# Reviewing a minibinder for a BlaI/MecI/CopY family regulator

The target, a Kordiimonas transcriptional regulator of this family, or possibly one domain of it: MSKNIKLSDQQYQIVRALWELGEGSAKDVQHHIKELNLAHTTVGTILTRLEKKGVLVSEPRGRQRIFKAIVSEEDIQQNMVSSLVSTLFKGNASSLLAHLVRENEFSDDDLEEIRSLLDNNKNQGE

The starting binder, 77 residues long: QKLTIEEASEIAKEVEKYNFTWKQLEKLFRKLGISEKNISLLKYLSKKLFKKNPKKSTKRIYALVAIIALAIKLQNQ

Predicted complex (target, then binder):
């Protein structure tokens, strides 16, 4: 199963492209996320890094290399939500969150429920 | 687009008051500069909150998700 994999915004968009495509070359991914205006070589570099992280596998197919995500969207989202939630309980964010919770008439139980999402992956954050 | 905590509180109240759809929430989040990755994570979070809170209304869950997004925005600006 996926480990504590953390993706940058660009990495996430590339992996999501592969989930939507099923599999694809760097060209297929580039076209799928063309609004990001990433060069083909940049997409290829990111795909290679994701493979080294254990997020993707690839195989040669003719003159192209075809990539496929081997981690599920849910597993990645579960891990990354824990990281996102942990930032809410650090520094300024915790007092801002608590203020907004109280101003909108949510309870301390609601705040603790948000905190409990950190424990989906036991004691580790990300 | 610097957000104040008072404006954030009013936005969260409006999400509940006007019974925002998820599509309207996404537009709000994009307007706030929240990344597509974090919008996807907030959607996932909403599903988890629905599952844990079957008696809470959609508008309450979405207000809570909005509060989370706004706290992140306030911290990062």
């Amino acid at each position: 199963m996926s480990k504590n994999i953390k993706l940058s915004d660009q990495q996430y968009q590339i992996v999501r492209a592969l989930w939507e495509l099923g599999e694809g070359s760097a060209k297929d991914v580039q076209h799928h996320i063309k609004e990001l205006n990433l060069a083909h070589t940049t997409v290829g570099t990111i795909l290679t890094r994701l493979e080294k992280k254990g997020v993707l596998v690839s195989e040669p197919r003719g003159r192209q290399r075809i990539f496929k995500a081997i981690v599920s969207e849910e597993d990645i989202q579960q891990n990354m939500v824990s990281s996102l939630v942990s930032t809410l309980f650090k520094g300024n964010a915790s007092s801002l969150l608590a203020h907004l919770v109280r101003e909108n008439e949510f309870s301390d139980d609601d705040l603790e429920e948000i905190r409990s999402l950190l424990d989906n992956n036991k004691n580790q954050g990300e | 687009q610097k957000l104040t905590i008072e404006e954030a509180s009013e936005i969260a109240k409006e999400v509940e008051k006007y019974n925002f759809t998820w599509k309207q929430l996404e537009k709000l989040f994009r307007k706030l500069g929240i990344s597509e990755k974090n919008i996807s994570l907030l959607k996932y979070l909403s599903k988890k909150l629905f599952k844990k809170n079957p008696k809470k209304s959609t508008k309450r869950i979405y207000a809570l998700v909005a509060i989370i997004a706004l706290a992140i925005k306030l911290q990062n600006q």

Target residues are written like Y12, while binder residues go by position. Helix 3 of the binder runs from D9, Y12 and R16 past M80 and V81 to L117. Its helix 4 lies against a hydrophobic face that includes L88, L97, L100, F106 and I114, and its helix 1 reaches H99 and N104.

All structures and binding effects here are computed, not measured in a laboratory. Each step is compared with the parent, the best design so far.

## The L100 face and the M80 patch

Step 1 changes L to M at position 49 and I to G at position 67. My read is a large predicted loss in affinity. The isoleucine rests against L100, V101, N104 and F106, a space that glycine cannot fill. The methionine trades E113 for F106, the binder shifts, and helix 1 loses its packing against L96, H99 and L100. A cavity at position 67 is a plausible cause, though neither substitution is isolated.

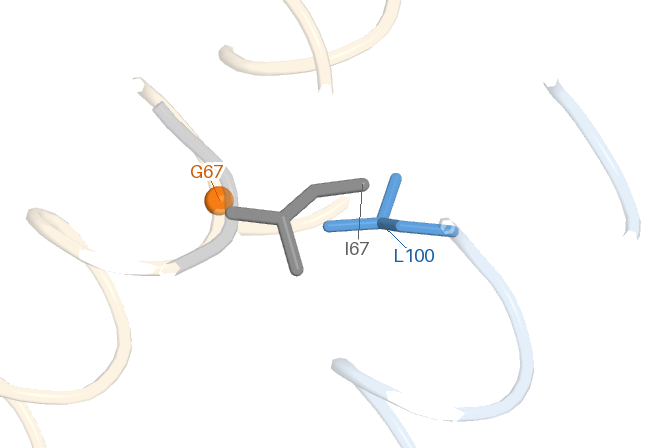
I to G at position 67 beside L100, with the old binder overlaid on the new pose, the old side chain gray, the new one orange and the target blue. Dashes in these pictures mark polar contacts in a single prediction; some don't hold up in repeat predictions, and the text doesn't count them.

Step 2 pairs K to M at position 37 with L to A at position 41. These substitutions sharply reduce predicted affinity, and no reliable complex emerges. In the parent, the lysine forms a salt bridge with D9 and a hydrogen bond to the L7 backbone, while the leucine covers Q77, M80, V81 and L84. Both neighboring anchors change at once, so their effects cannot be separated here.

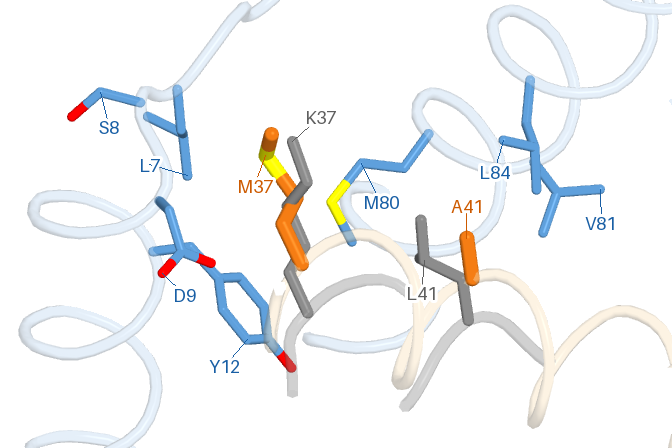
K to M at position 37 and L to A at position 41, near D9, Y12, M80 and V81.

Step 3 makes S to E at position 9 and A to S at position 71. The takeaway is that modelled binding deteriorates badly. Position 9, previously at the fringe, gains a hydrogen bond to H99 but puts a negative charge beside E103. Position 71 still meets L97, now with a hydroxyl in oily surroundings. Either mismatch could explain why the binder moves and loses a hydrogen bond to N104.

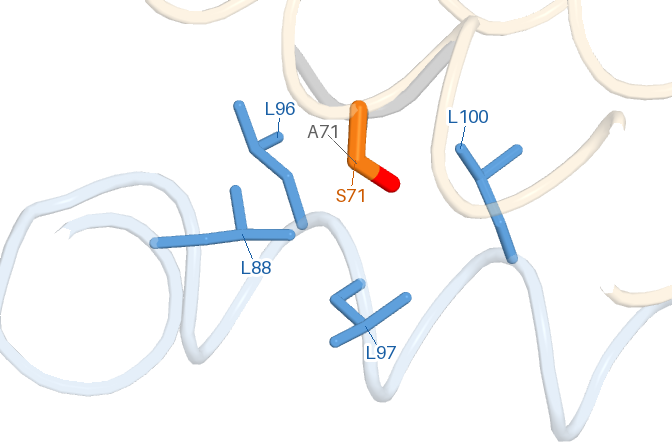
A to S at position 71, among L88, L96, L97 and L100.

Step 4 introduces R to K at position 60 and L to R at position 74. This is likely a far poorer binder, with no dependable placement in the model. The original arginine hydrogen-bonds to the backbone of N104 and E105, an arrangement lysine may struggle to reproduce. Position 74 also brings a charge to where leucine meets L96.

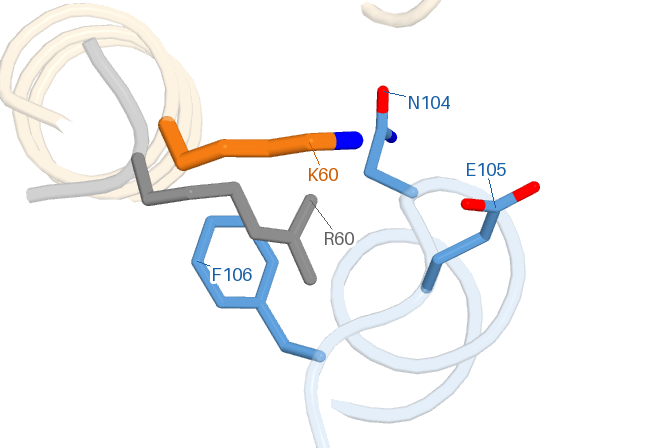
R to K at position 60, with N104, E105 and F106.

## The rim around D9, Y12 and R16

Step 5 combines K to Q at position 37 with Q to D at position 75. Compared with the parent, it produces much looser predicted binding and no trustworthy pose. Glutamine cannot keep the salt bridge to D9, and aspartate puts a charge at the position facing nonpolar A93. Either could contribute.

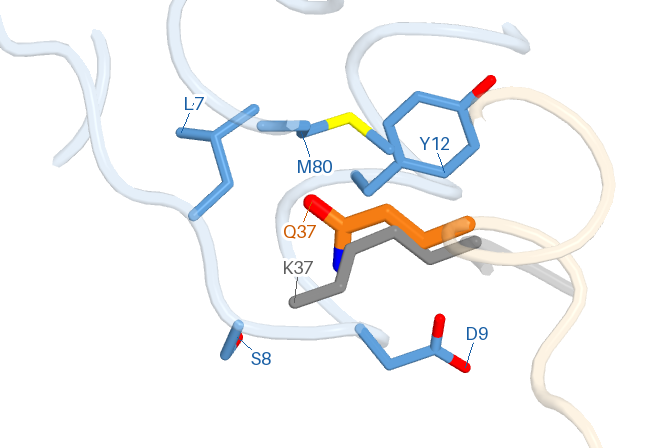
K to Q at position 37, near L7, D9, Y12 and M80.

Step 6 changes K to Y at position 13 and S to N at position 40. The computed effect on binding is strongly detrimental. In the parent, position 13 lies against N104 and bonds to it through the backbone, while the serine touches Y12 and hydrogen-bonds to R16. Both replacements are bulkier, but the variant's placement is too uncertain to show what goes amiss.

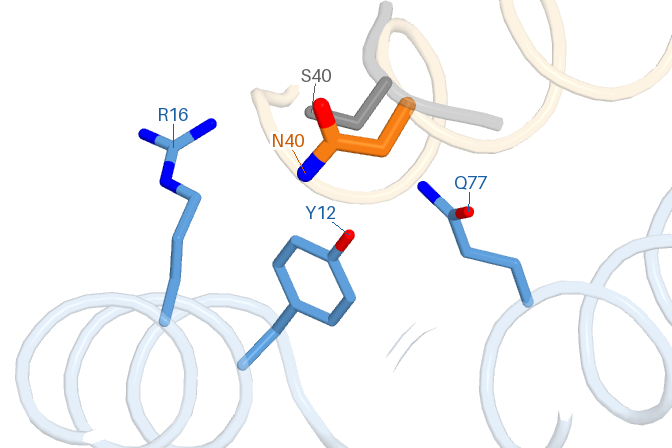
S to N at position 40, overlaid on the parent's pose near Y12, R16 and Q77.

Step 7 makes K to M at position 37 and Q to H at position 75. My read is a probable gain in predicted affinity. Methionine gives up the salt bridge but nestles against S8, D9, Y12 and M80, with its backbone hydrogen-bonding to D9. Histidine keeps the A93 contact, while position 41 loses touch with L84. Nonpolar packing appears sufficient at position 37, which casts suspicion on the alanine in step 2. The credit is shared, and both substitutions carry forward.

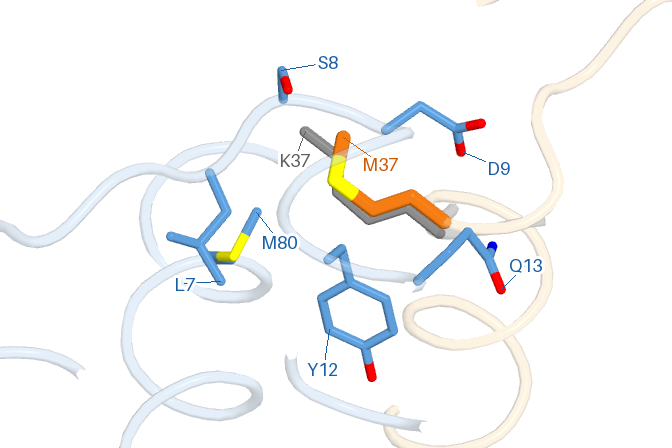
K to M at position 37, among S8, D9, Y12 and M80.

## Around L88 and I114

Step 8 pairs I to K at position 68 with A to L at position 71. The substitutions greatly reduce predicted affinity, leaving no convincing complex. Lysine would bury a charge where isoleucine meets L88 and I114, and leucine may crowd the space that alanine occupies beside L97.

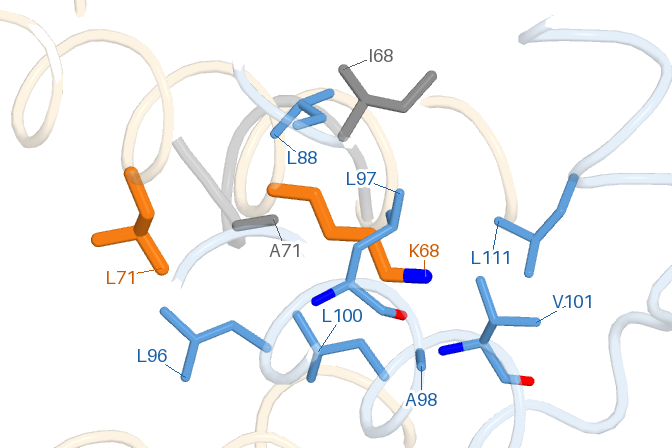
I to K at position 68 and A to L at position 71, overlaid on the parent's pose near L88, L97 and L100.

Step 9 makes K to R at position 52 and L to V at position 64. The takeaway is that predicted binding deteriorates sharply. Arginine keeps the hydrogen bond to S116 but loses L117, while valine still reaches F106 and I114. The binder shifts, and helix 4 lets go of L88, N104 and the E105 backbone. Even conservative substitutions can apparently unseat this helix.

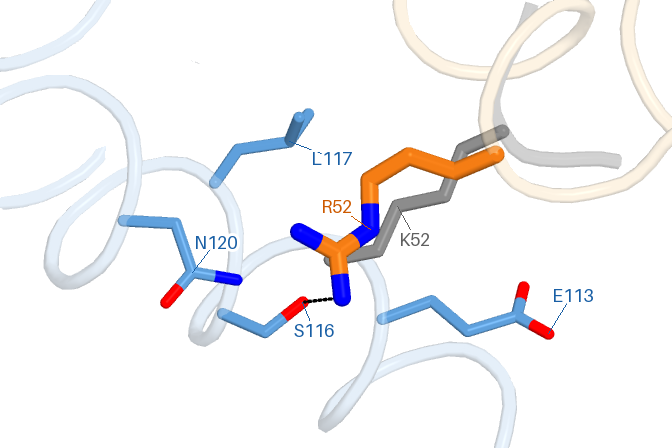
K to R at position 52, near E113, S116 and L117.

## The charged edges at R16 and D110

Step 10 introduces S to D at position 40 and K to M at position 56. This is likely a better binder than the parent, by the prediction. Aspartate turns the hydrogen bond with R16 into a salt bridge and adds a hydrogen bond to Y12. Methionine gives up a salt bridge with D110 and only grazes it. The contacts suggest position 40 drives the gain, though it is not tested alone. Both substitutions join the parent.

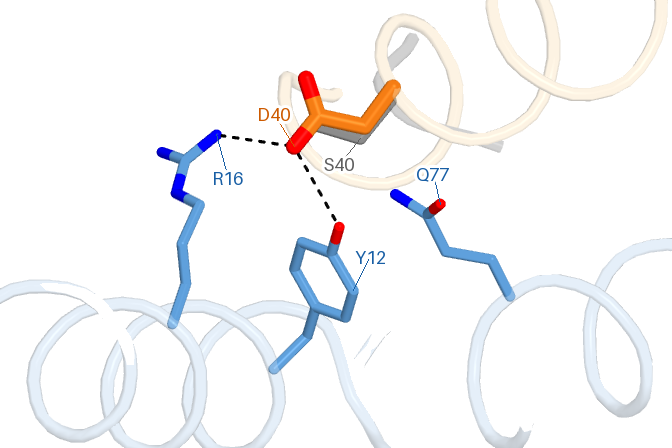
S to D at position 40, with Y12, R16 and Q77.

Step 11 combines D to E at position 40 with K to L at position 48. Compared with the parent, it produces looser modelled binding. Glutamate keeps the R16 salt bridge, but loses the hydrogen bond to Y12 and approaches the like charge of E73. The leucine's new contact with L117 does not appear to compensate. Length may matter as well as charge at position 40.

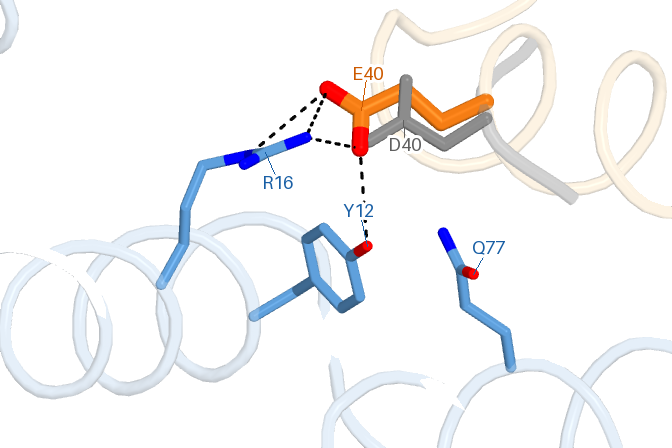
D to E at position 40, with Y12, R16 and Q77.

## Along helix 4

Step 12 changes I to V at position 72 and L to I at position 74. The predicted effect on binding is about neutral. Valine still meets L84 and L88, and isoleucine still meets L96. Nearby, position 71 trades L97 for L88 and L96. These modest hydrophobic exchanges seem tolerated, but the parent stays.

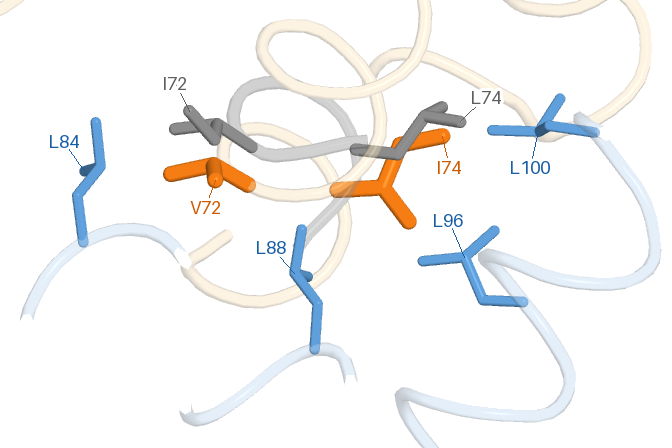
I to V at position 72 and L to I at position 74, near L84, L88 and L96.

Step 13 makes L to W at position 64 and H to Y at position 75. My read is a large drop in predicted affinity. Tryptophan keeps I114 but loses F106, and tyrosine leaves A93 for T87 and L88. The larger rings may fit this face poorly.

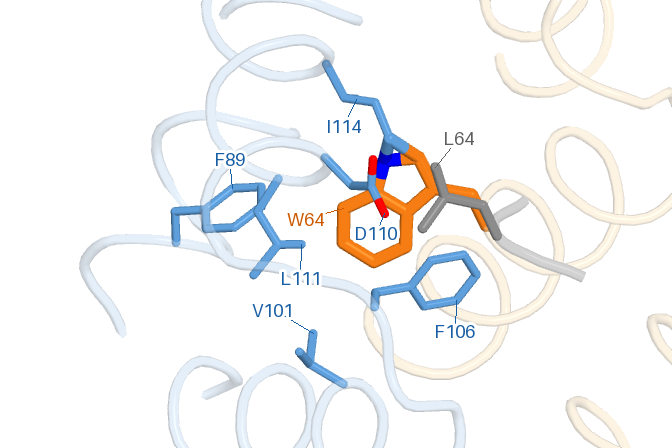
L to W at position 64, near F106, D110 and I114.

Step 14 pairs S to H at position 9 with I to F at position 68. These substitutions greatly reduce computed affinity. Yet histidine gains a hydrogen bond to N104, and phenylalanine adds V85 and L97 to the existing L88 and I114 contacts. Position 53 loses E113, but the contacts do not explain so large a fall.

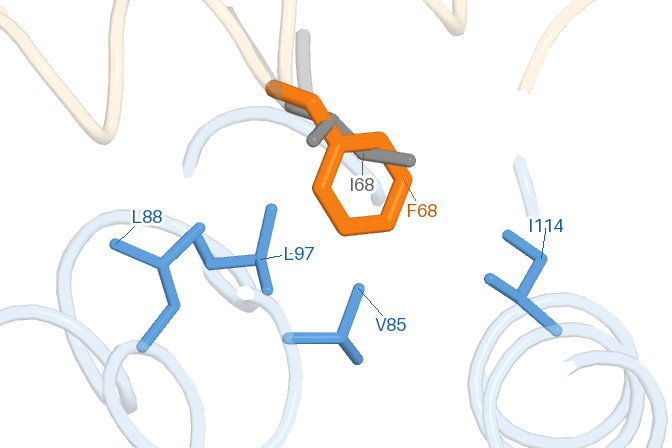
I to F at position 68, among V85, L88, L97 and I114.

## Around V81 and L97

Step 15 introduces I to V at position 5 and L to A at position 41. The takeaway is that predicted binding deteriorates. Valine keeps H99 but loses L96, and alanine keeps M80 and V81 but loses Q77. Thinner packing seems to outweigh a new salt bridge from position 36 to R16.

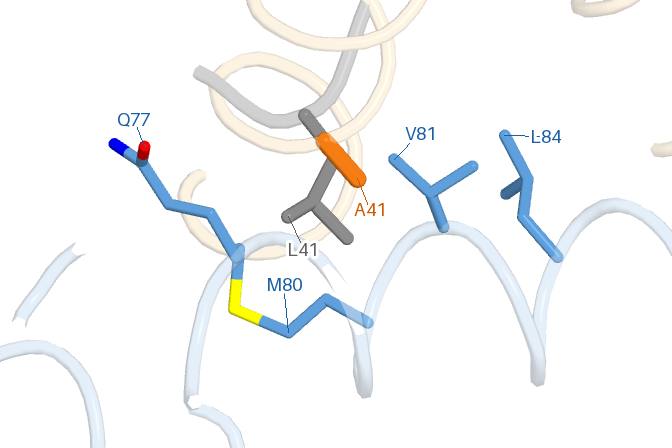
L to A at position 41, near Q77, M80, V81 and L84.

Step 16 makes D to E at position 40 and L to N at position 41. The prediction is a far poorer binder, with no reliable pose. Asparagine puts a polar amide where leucine meets M80 and V81. Glutamate accompanies a smaller loss in step 11, so the asparagine plausibly adds to the damage.

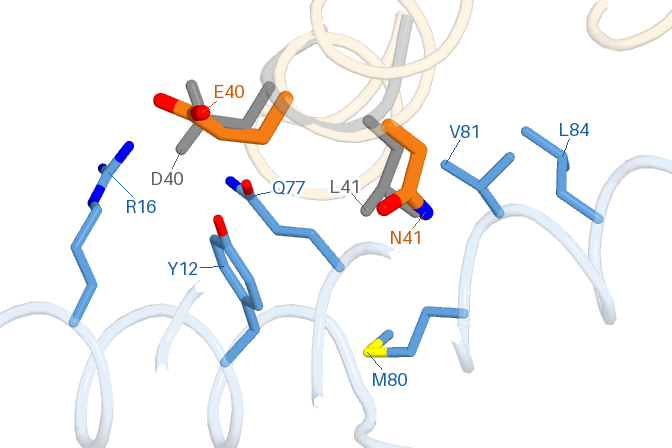
D to E at position 40 and L to N at position 41, overlaid on the parent's pose near Y12, R16, M80 and V81.

Step 17 combines L to R at position 41 with L to Q at position 45. Compared with the parent, it produces far looser predicted binding, and the placement is uncertain. Both leucines touch V81, with one also reaching M80 and the other L117. Charged and polar replacements probably suit this greasy strip poorly.

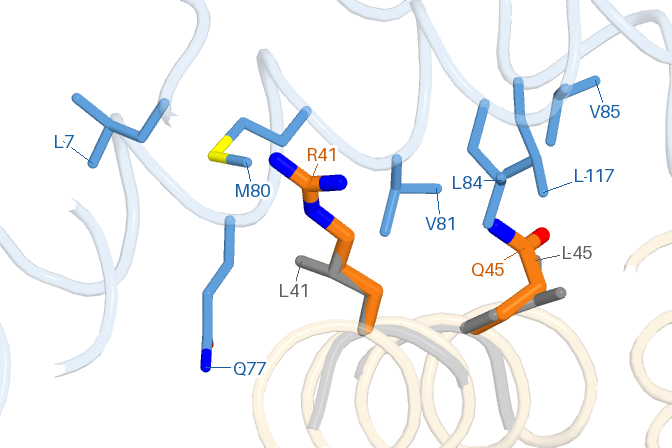
L to R at position 41 and L to Q at position 45, overlaid on the parent's pose near M80, V81 and L117.

Step 18 changes L to I at position 70 and A to I at position 71. The modelled effect on binding is strongly detrimental. Position 70 only brushes L100 before and after. Position 71 adds L88, L96 and L100 to its L97 contact, while the binder loses packing against H99, Q77 and Q78. The added bulk may wedge the partners apart.

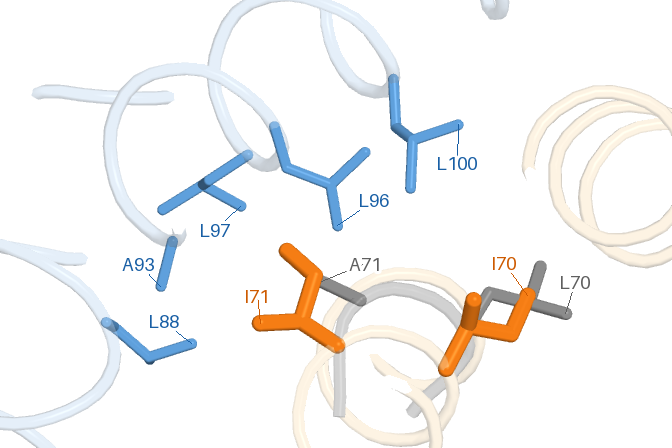
L to I at position 70 and A to I at position 71, near L88, L96, L97 and L100.

## What this target wants

The best design comes from step 10, with M at position 37, D at position 40, M at position 56 and H at position 75. It is predicted to bind far better than the start, with a confidently modelled interface.

Its sequence: QKLTIEEASEIAKEVEKYNFTWKQLEKLFRKLGISEMNIDLLKYLSKKLFKKNPKMSTKRIYALVAIIALAIKLHNQ

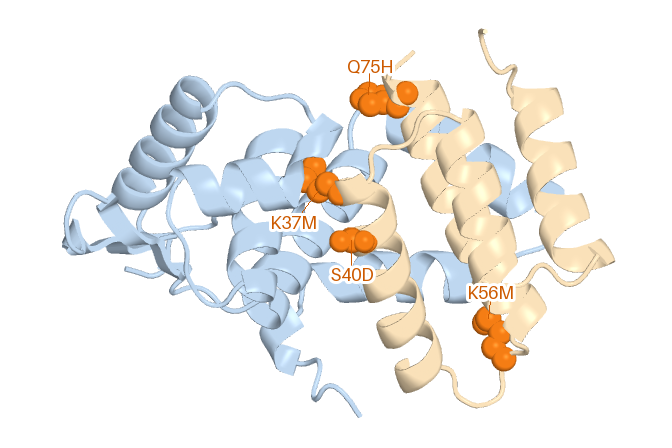
The final complex, with the target pale blue, the binder pale orange and the side chains that differ from the start as orange spheres.

The predictions favor a closely fitted hydrophobic core, although paired substitutions leave each position's share uncertain. On helix 3, that means leucines at positions 41 and 45 over V81. On helix 4, it means leucine at position 64, isoleucines at 67 and 68, and a small alanine at 71. Positions 72 and 74 tolerate similar aliphatic side chains.

At the edges, the predictions favor methionine at position 37 against Y12 and M80, aspartate at 40 for R16 and Y12, arginine at 60 by the E105 backbone, and histidine at 75 by A93. They argue against cavities, polar or charged groups in the core, acids near E73 or E103, and extra bulk at positions 64, 68 and 71, even when it adds contacts.